# Side-chain requirements for a nanobody against a DUF3572 protein

The target was a DUF3572 domain-containing protein from a Hyphomicrobiales bacterium, possibly one domain of the full protein, and the binder was a 118-residue nanobody.

Target sequence: MKVVNRLKVPRTKSGLNFQEAETVGAAGFSFLASEPEYFSRFASITGIDLSDVAETAGTREFLGGVLEYLMNDESLLLSFCQNNNFQPASVRSAQLILSGNNSEH

Starting nanobody: QVQLQESGGGLVQAGGSLRLSCAASAAISGLILMGWYRQAPGKERAAAAAAVARNVTLAADSVKGRFTISRDNAKNTVYLQMNSLKPEDTAVYYCAADYVDNVFTKYWGQGTQVTVSS

The site was a mostly helical, largely nonpolar surface that included the target's Ala26, Phe29, Ala33, Phe39, Leu50, Val53 and Ala54. Residues are numbered sequentially along each chain, not by an antibody scheme. All structures and outcomes below were computed, and however plausible, they have not been checked by experiment. Each variant was compared with its parent, the best design up to that point.

## I32T

The binder's Ile32, in CDR1, rested on the target's Ala26 and Phe29. With threonine there, the variant came out behind in the prediction and was dropped. It had no reliable bound pose, but a smaller, more polar side chain probably covered the phenylalanine ring less well.

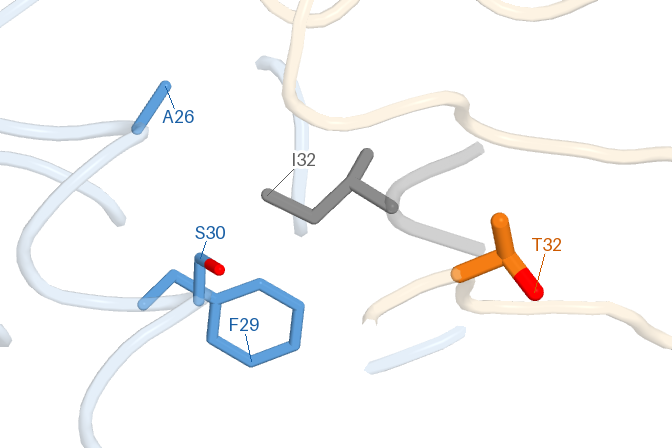
I32T near the target's Ala26, Phe29 and Ser30, with the old side chain gray, the new one orange and target residues blue. Dashes in these pictures mark polar contacts in a single prediction; only those that persist from model to model count as bonds in the text.

## N55A and L58P

In the binder's CDR2, Asn55 hydrogen-bonded to the backbone of target Ser34, while Leu58 lay against target Phe39, Leu50 and Val53. Changing them to alanine and proline was expected to hurt greatly, and the pair was discarded. The complex could not be modelled with confidence. Proline may have distorted the backbone and given up leucine's packing, although its effect could not be separated from that of the alanine.

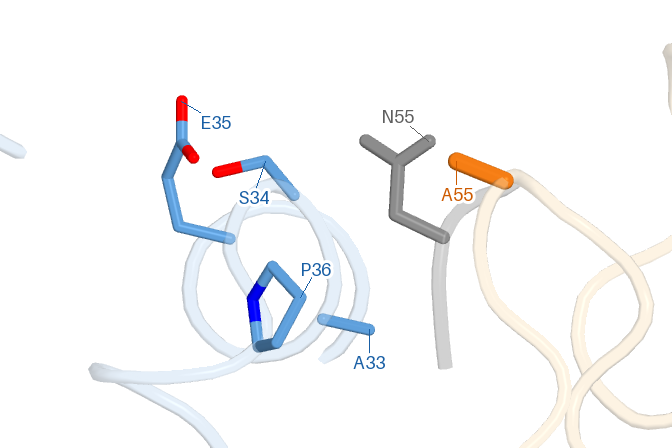
N55A beside target Ala33, Ser34, Glu35 and Pro36, with the variant laid onto the parent's pose.

## A53N

The binder's Ala53, in CDR2, touched target Ala33. Asparagine in its place left the prediction essentially unchanged, so the parent stayed. The new amide hydrogen-bonded to the backbone of target Ser30, apparently an even trade for the small nonpolar contact.

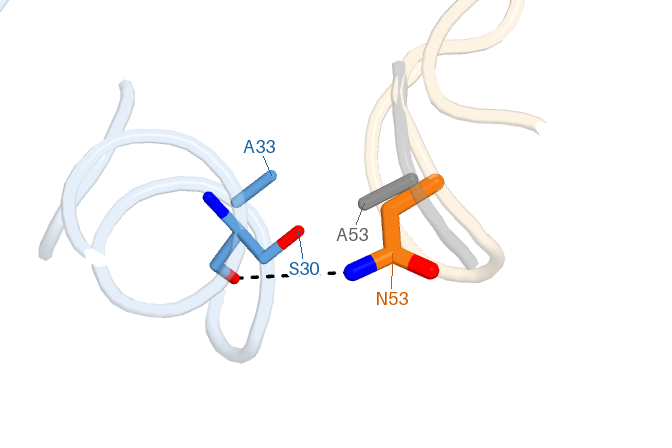
A53N with target Ser30 and Ala33.

## L58M

Methionine replaced the binder's Leu58, which met target Phe39, Leu50 and Val53. The variant came out level with the parent and was not adopted. Methionine kept those partners and also reached target Asp49, suggesting that a flexible hydrophobic chain of similar size served equally well.

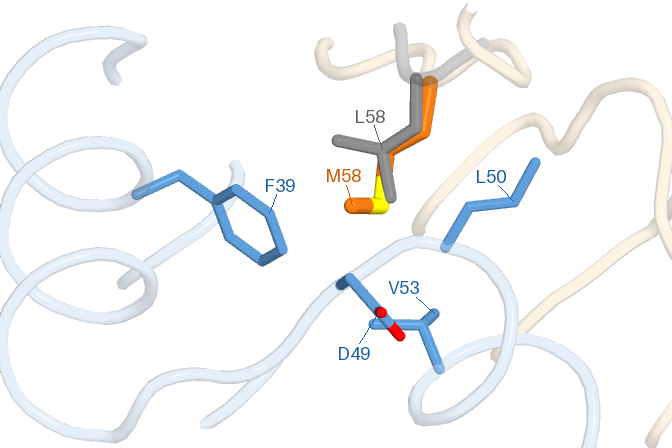
L58M among target Phe39, Asp49, Leu50 and Val53.

## V56A

The binder's Val56, in CDR2, packed against target Ala33 and Phe39. Trimming it to alanine was expected neither to help nor to hurt, and valine was retained. Ala56 still touched Phe39 and made a backbone-to-backbone hydrogen bond with Ala33. The binder's Val52 lost its packing, while its Arg54 gained a hydrogen bond to target Ser30, so losses and gains may have cancelled.

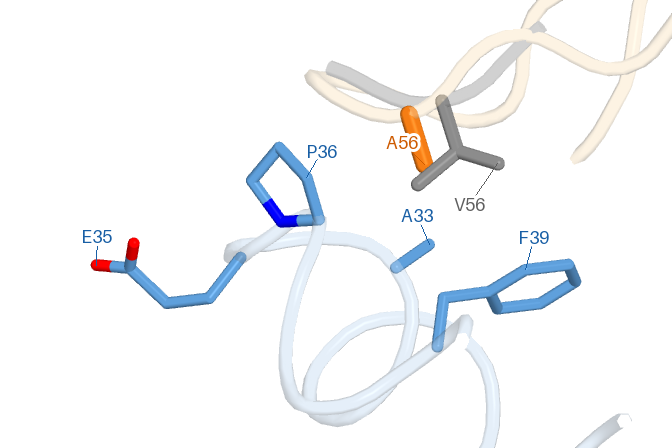
V56A near target Ala33, Glu35, Pro36 and Phe39.

## I32L

Leucine was substituted for the binder's Ile32, the neighbor of target Ala26 and Phe29. This variant came out ahead in the prediction and became the parent. Leu32 stayed on Phe29 but no longer touched Ala26, and the binder's Ala53 lost target Ala33, so the contacts alone did not explain the gain. Leucine branches farther from the backbone and may simply have fitted the ring better.

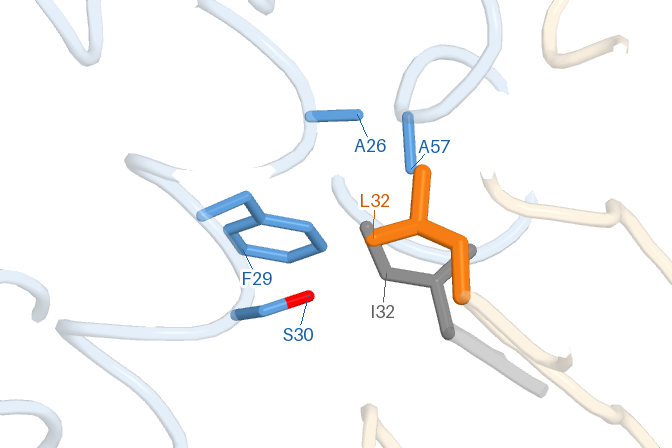
I32L with target Ala26, Phe29, Ser30 and Ala57.

## F104W

In CDR3, the binder's Phe104 lay along target Glu22, Gly58, Thr59 and Arg60. Enlarging it to tryptophan was expected to help, and the mutation was carried forward. Trp104 packed against target Ala26, Ala57, Gly58 and Leu63, a more hydrophobic setting that probably suited a broad aromatic ring. Elsewhere, the binder's Ala53 returned to target Ala33, its Asn55 reached Pro36, and its Asn102 gained a backbone hydrogen bond to Gln19.

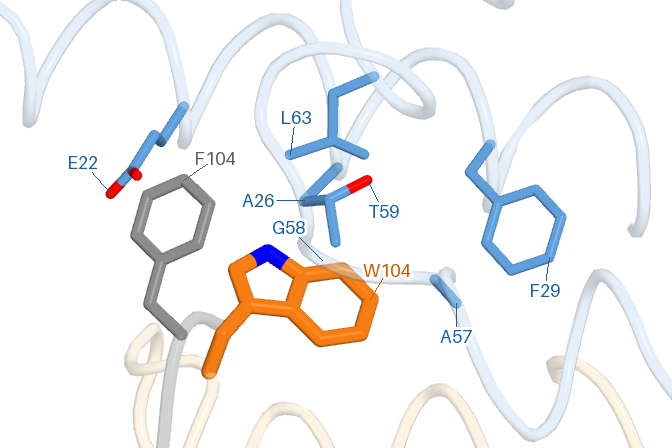
F104W amid target Glu22, Ala26, Ala57, Gly58 and Leu63.

## A50L and N55L

Two CDR2 residues of the binder became leucine: Ala50, which only grazed the target's Leu50, and Asn55, which hydrogen-bonded to target Ser34 and touched Pro36. The double variant came out ahead in the prediction and took over as parent. The binder's new Leu50 packed against target Leu50 and Ala54, plausibly filling space that alanine had left empty. Leu55 gave up the hydrogen bond but kept Pro36. This comparison alone could not apportion the credit.

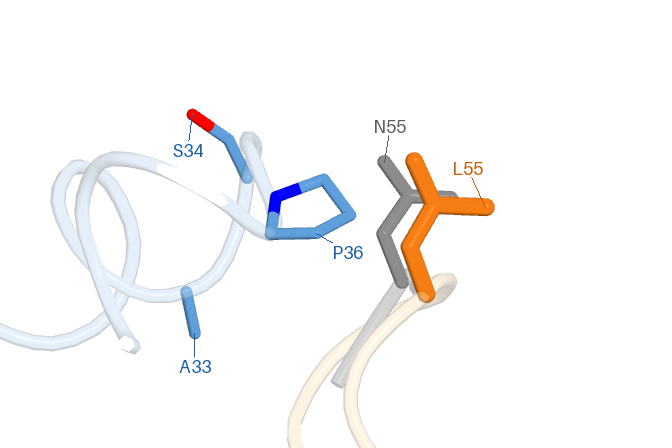
N55L beside target Ala33, Ser34 and Pro36.

## L33Y and W104S

The binder's Leu33, in CDR1, sat on target Val53, and its Trp104 covered target Ala26, Ala57, Gly58 and Leu63. Tyrosine and serine at these respective positions put the variant behind in the prediction, and neither was kept. Tyr33 lay on target Ala57 instead of Val53, while Ser104 merely brushed Glu22. Both positions had lost their hydrophobic partners, so either could have contributed.

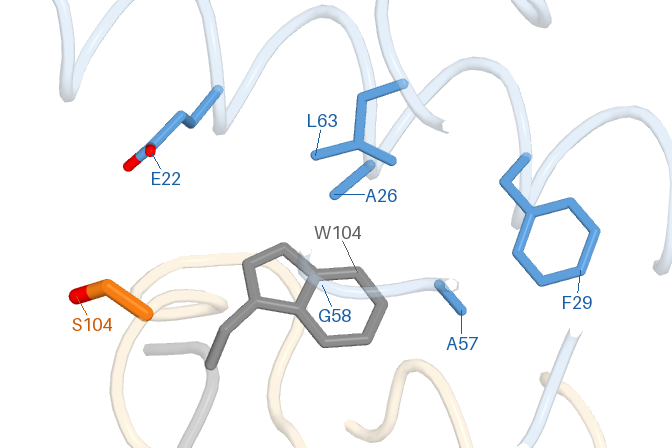
W104S with target Glu22, Ala26, Ala57, Gly58 and Leu63.

## L50T and Y99I

Threonine replaced the binder's Leu50, which met target Leu50 and Ala54, and isoleucine replaced Tyr99, a CDR3 residue resting on target Ala26. The variant fell far behind in the prediction and was set aside. No dependable pose emerged. Shortening both side chains may have left the interface underfilled, but neither mutation was tested alone.

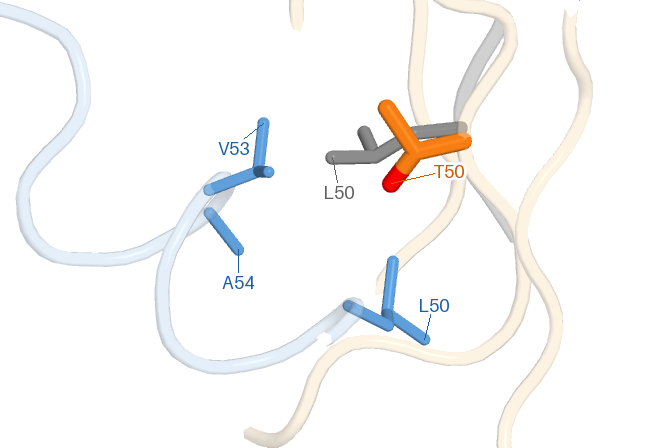
L50T near target Leu50, Val53 and Ala54, with the variant superposed on the parent's pose.

## L33Y

Tyrosine was next placed alone at the binder's position 33, where leucine contacted target Val53. It was expected to hurt badly, and the parent stood. Tyr33 packed on target Ala57 and hydrogen-bonded to the backbone of Ala54, but the pose shifted. The binder's Tyr99 and Trp104 lost target Ala26, and its Leu55 lost Pro36. The ring was probably too bulky for leucine's place. Since tyrosine alone fared worse than it had with W104S, that earlier loss could not be assigned to serine.

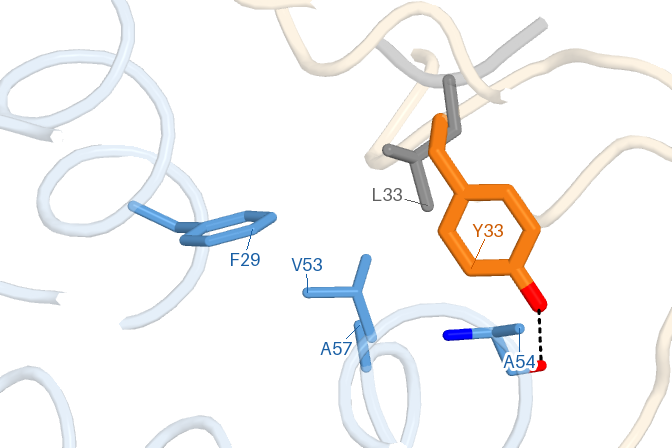
L33Y with target Phe29, Val53, Ala54 and Ala57.

## L55N

The binder's Leu55, lying on target Pro36, was returned to asparagine. The prediction hardly moved, and leucine remained. Asn55 recovered its hydrogen bond to the backbone of target Ser34, so polar and nonpolar contacts seemed interchangeable here. By inference, A50L had supplied the gain when the two leucines were introduced together.

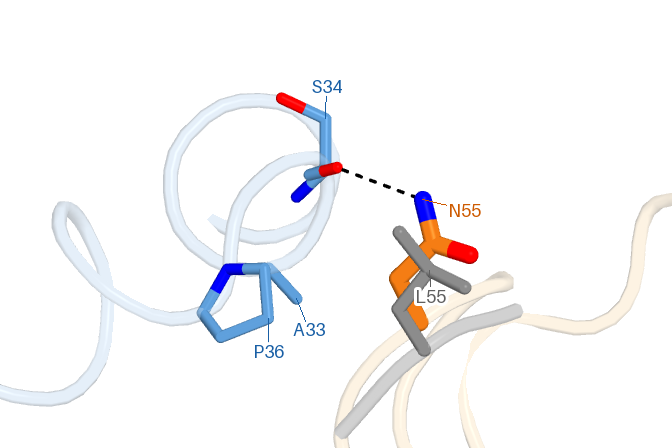
L55N beside target Ala33, Ser34 and Pro36.

## V52L and V100T

The binder's Val52, in CDR2 against target Phe29 and Ala33, became leucine, and its Val100, a CDR3 residue without a persistent target contact, became threonine. Together they came out far behind in the prediction and were not retained. Leu52 kept valine's partners and added target Phe39, Thr100 remained off the target, and the binder's Tyr99 lost target Ala26. These modest changes did not readily account for so large a loss.

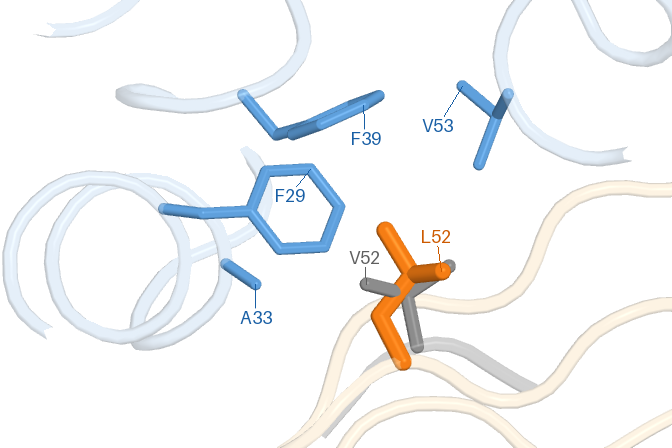
V52L among target Phe29, Ala33, Phe39 and Val53.

## W104F

Phenylalanine was restored in place of the binder's Trp104, which lay on target Ala26, Ala57, Gly58 and Leu63. A large loss was predicted, so tryptophan stayed. Phe104 went back to target Glu22, Gly58, Thr59 and Arg60. The binder's Tyr99 also lost target Ala26, and its Lys106 lost a hydrogen bond to the backbone of target Ala54. The larger ring therefore seemed to support neighboring contacts as well as its own.

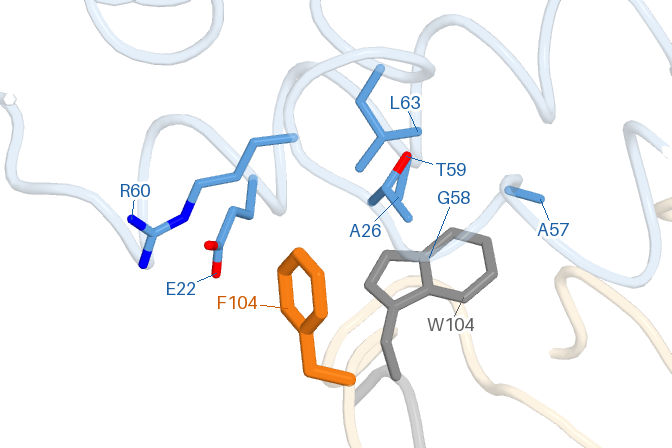
W104F with target Glu22, Ala26, Ala57, Gly58, Arg60 and Leu63.

## L33Y and A53G

This variant combined tyrosine at the binder's Leu33, the partner of target Val53, with glycine at its Ala53, the partner of target Ala33. It trailed the parent by a wide margin in the prediction and was dropped. Gly53 scarcely reached the target. Tyr33 again met target Ala54 and Ala57, and the binder's Tyr99 and Trp104 again lost Ala26. The resemblance to L33Y alone suggested that tyrosine was the main cause.

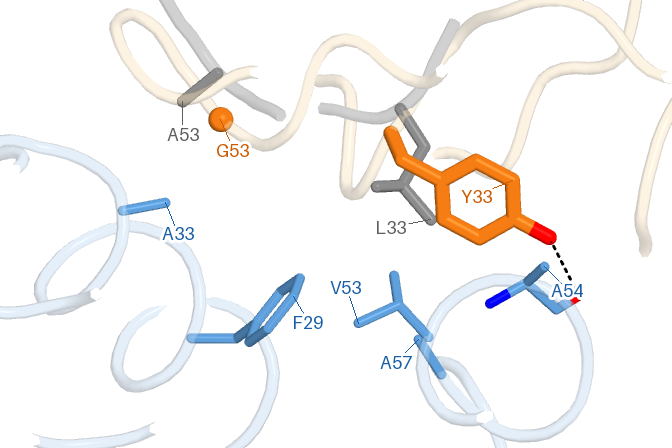
L33Y and A53G near target Phe29, Ala33, Val53, Ala54 and Ala57.

## V52L

On its own, leucine replaced the binder's Val52, which packed against target Phe29 and Ala33. The mutation was expected to hurt and was not kept. Leu52 touched Ala33 and Phe39 but left Phe29. Because leucine had kept Phe29 in the double variant and still lost, a poor fit of the longer chain was a likelier explanation than that missing contact. The steeper drop with V100T hinted that Val100 mattered indirectly.

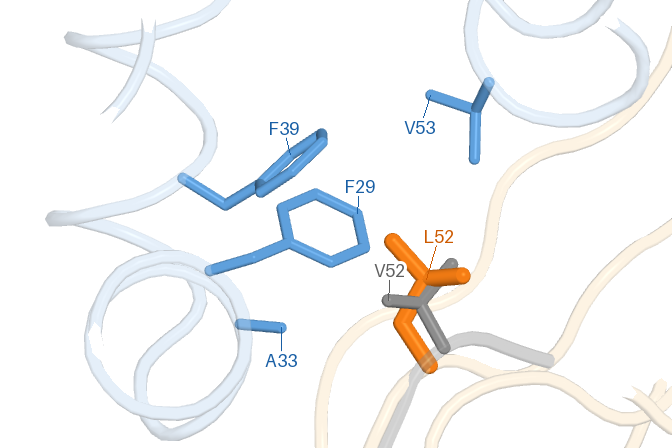
V52L with target Phe29, Ala33, Phe39 and Val53.

## L33V and A59L

The binder's Leu33, on target Val53, was shortened to valine, and its Ala59, a CDR2 residue at the fringe of target Leu50, was lengthened to leucine. The pair came out behind in the prediction, leaving the parent in place. Val33 still touched Val53, and Leu59 made no closer contact than alanine had. The contacts did not explain the loss or show which mutation caused it.

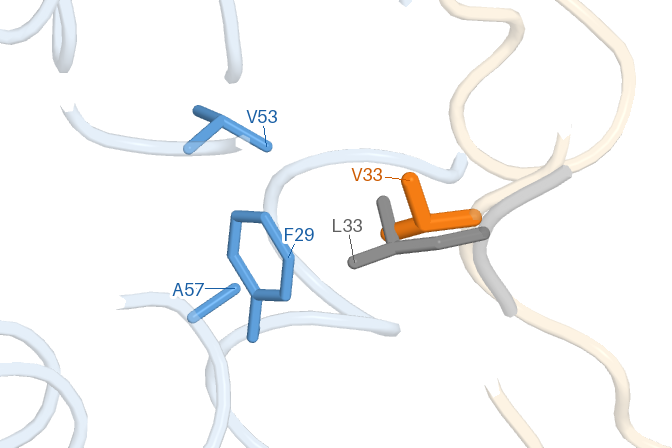
L33V near target Phe29, Val53 and Ala57.

## The design with I32L, A50L, N55L and F104W

The best design carried these four mutations. It came out far ahead of the starting nanobody in the prediction, with a confidently modelled interface.

Final nanobody: QVQLQESGGGLVQAGGSLRLSCAASAAISGLLLMGWYRQAPGKERAAAALAVARLVTLAADSVKGRFTISRDNAKNTVYLQMNSLKPEDTAVYYCAADYVDNVWTKYWGQGTQVTVSS

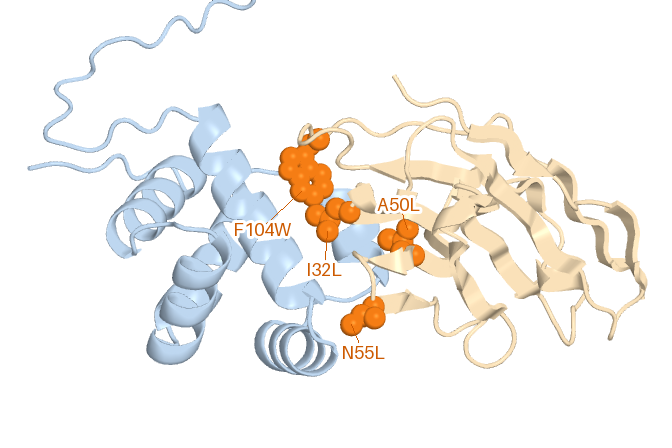
The final complex, with the target pale blue, the binder pale orange and the side chains that differ from the start as orange spheres.

## What the target wanted from a binder

The predictions favored closely fitted hydrophobic side chains. In the binder, these were tryptophan at 104 over target Ala26, Ala57, Gly58 and Leu63, leucine at 32 on target Phe29 and Ser30, and leucine at 50 on target Leu50 and Ala54. Around them, the predictions supported keeping Leu33 on target Val53, a compact Val52 on target Phe29 and Ala33, and leucine or methionine at 58 against target Phe39, Leu50 and Val53. The binder's Tyr37 and Lys106 hydrogen-bonded to the backbone of target Ala54, and its Tyr99 rested on target Ala26, although none was tested singly.

Binder positions 53, 55 and 56 were more tolerant, accepting alanine or asparagine, leucine or asparagine, and valine or alanine, respectively. New hydrogen bonds there brought no predicted advantage. The predictions argued against threonine at 32, extra bulk in the form of Tyr33 or Leu52, and the smaller phenylalanine ring at 104. Proline at 58, threonine at 50 or 100, and isoleucine at 99 also warranted caution, though each appeared only in a pair that fell far behind.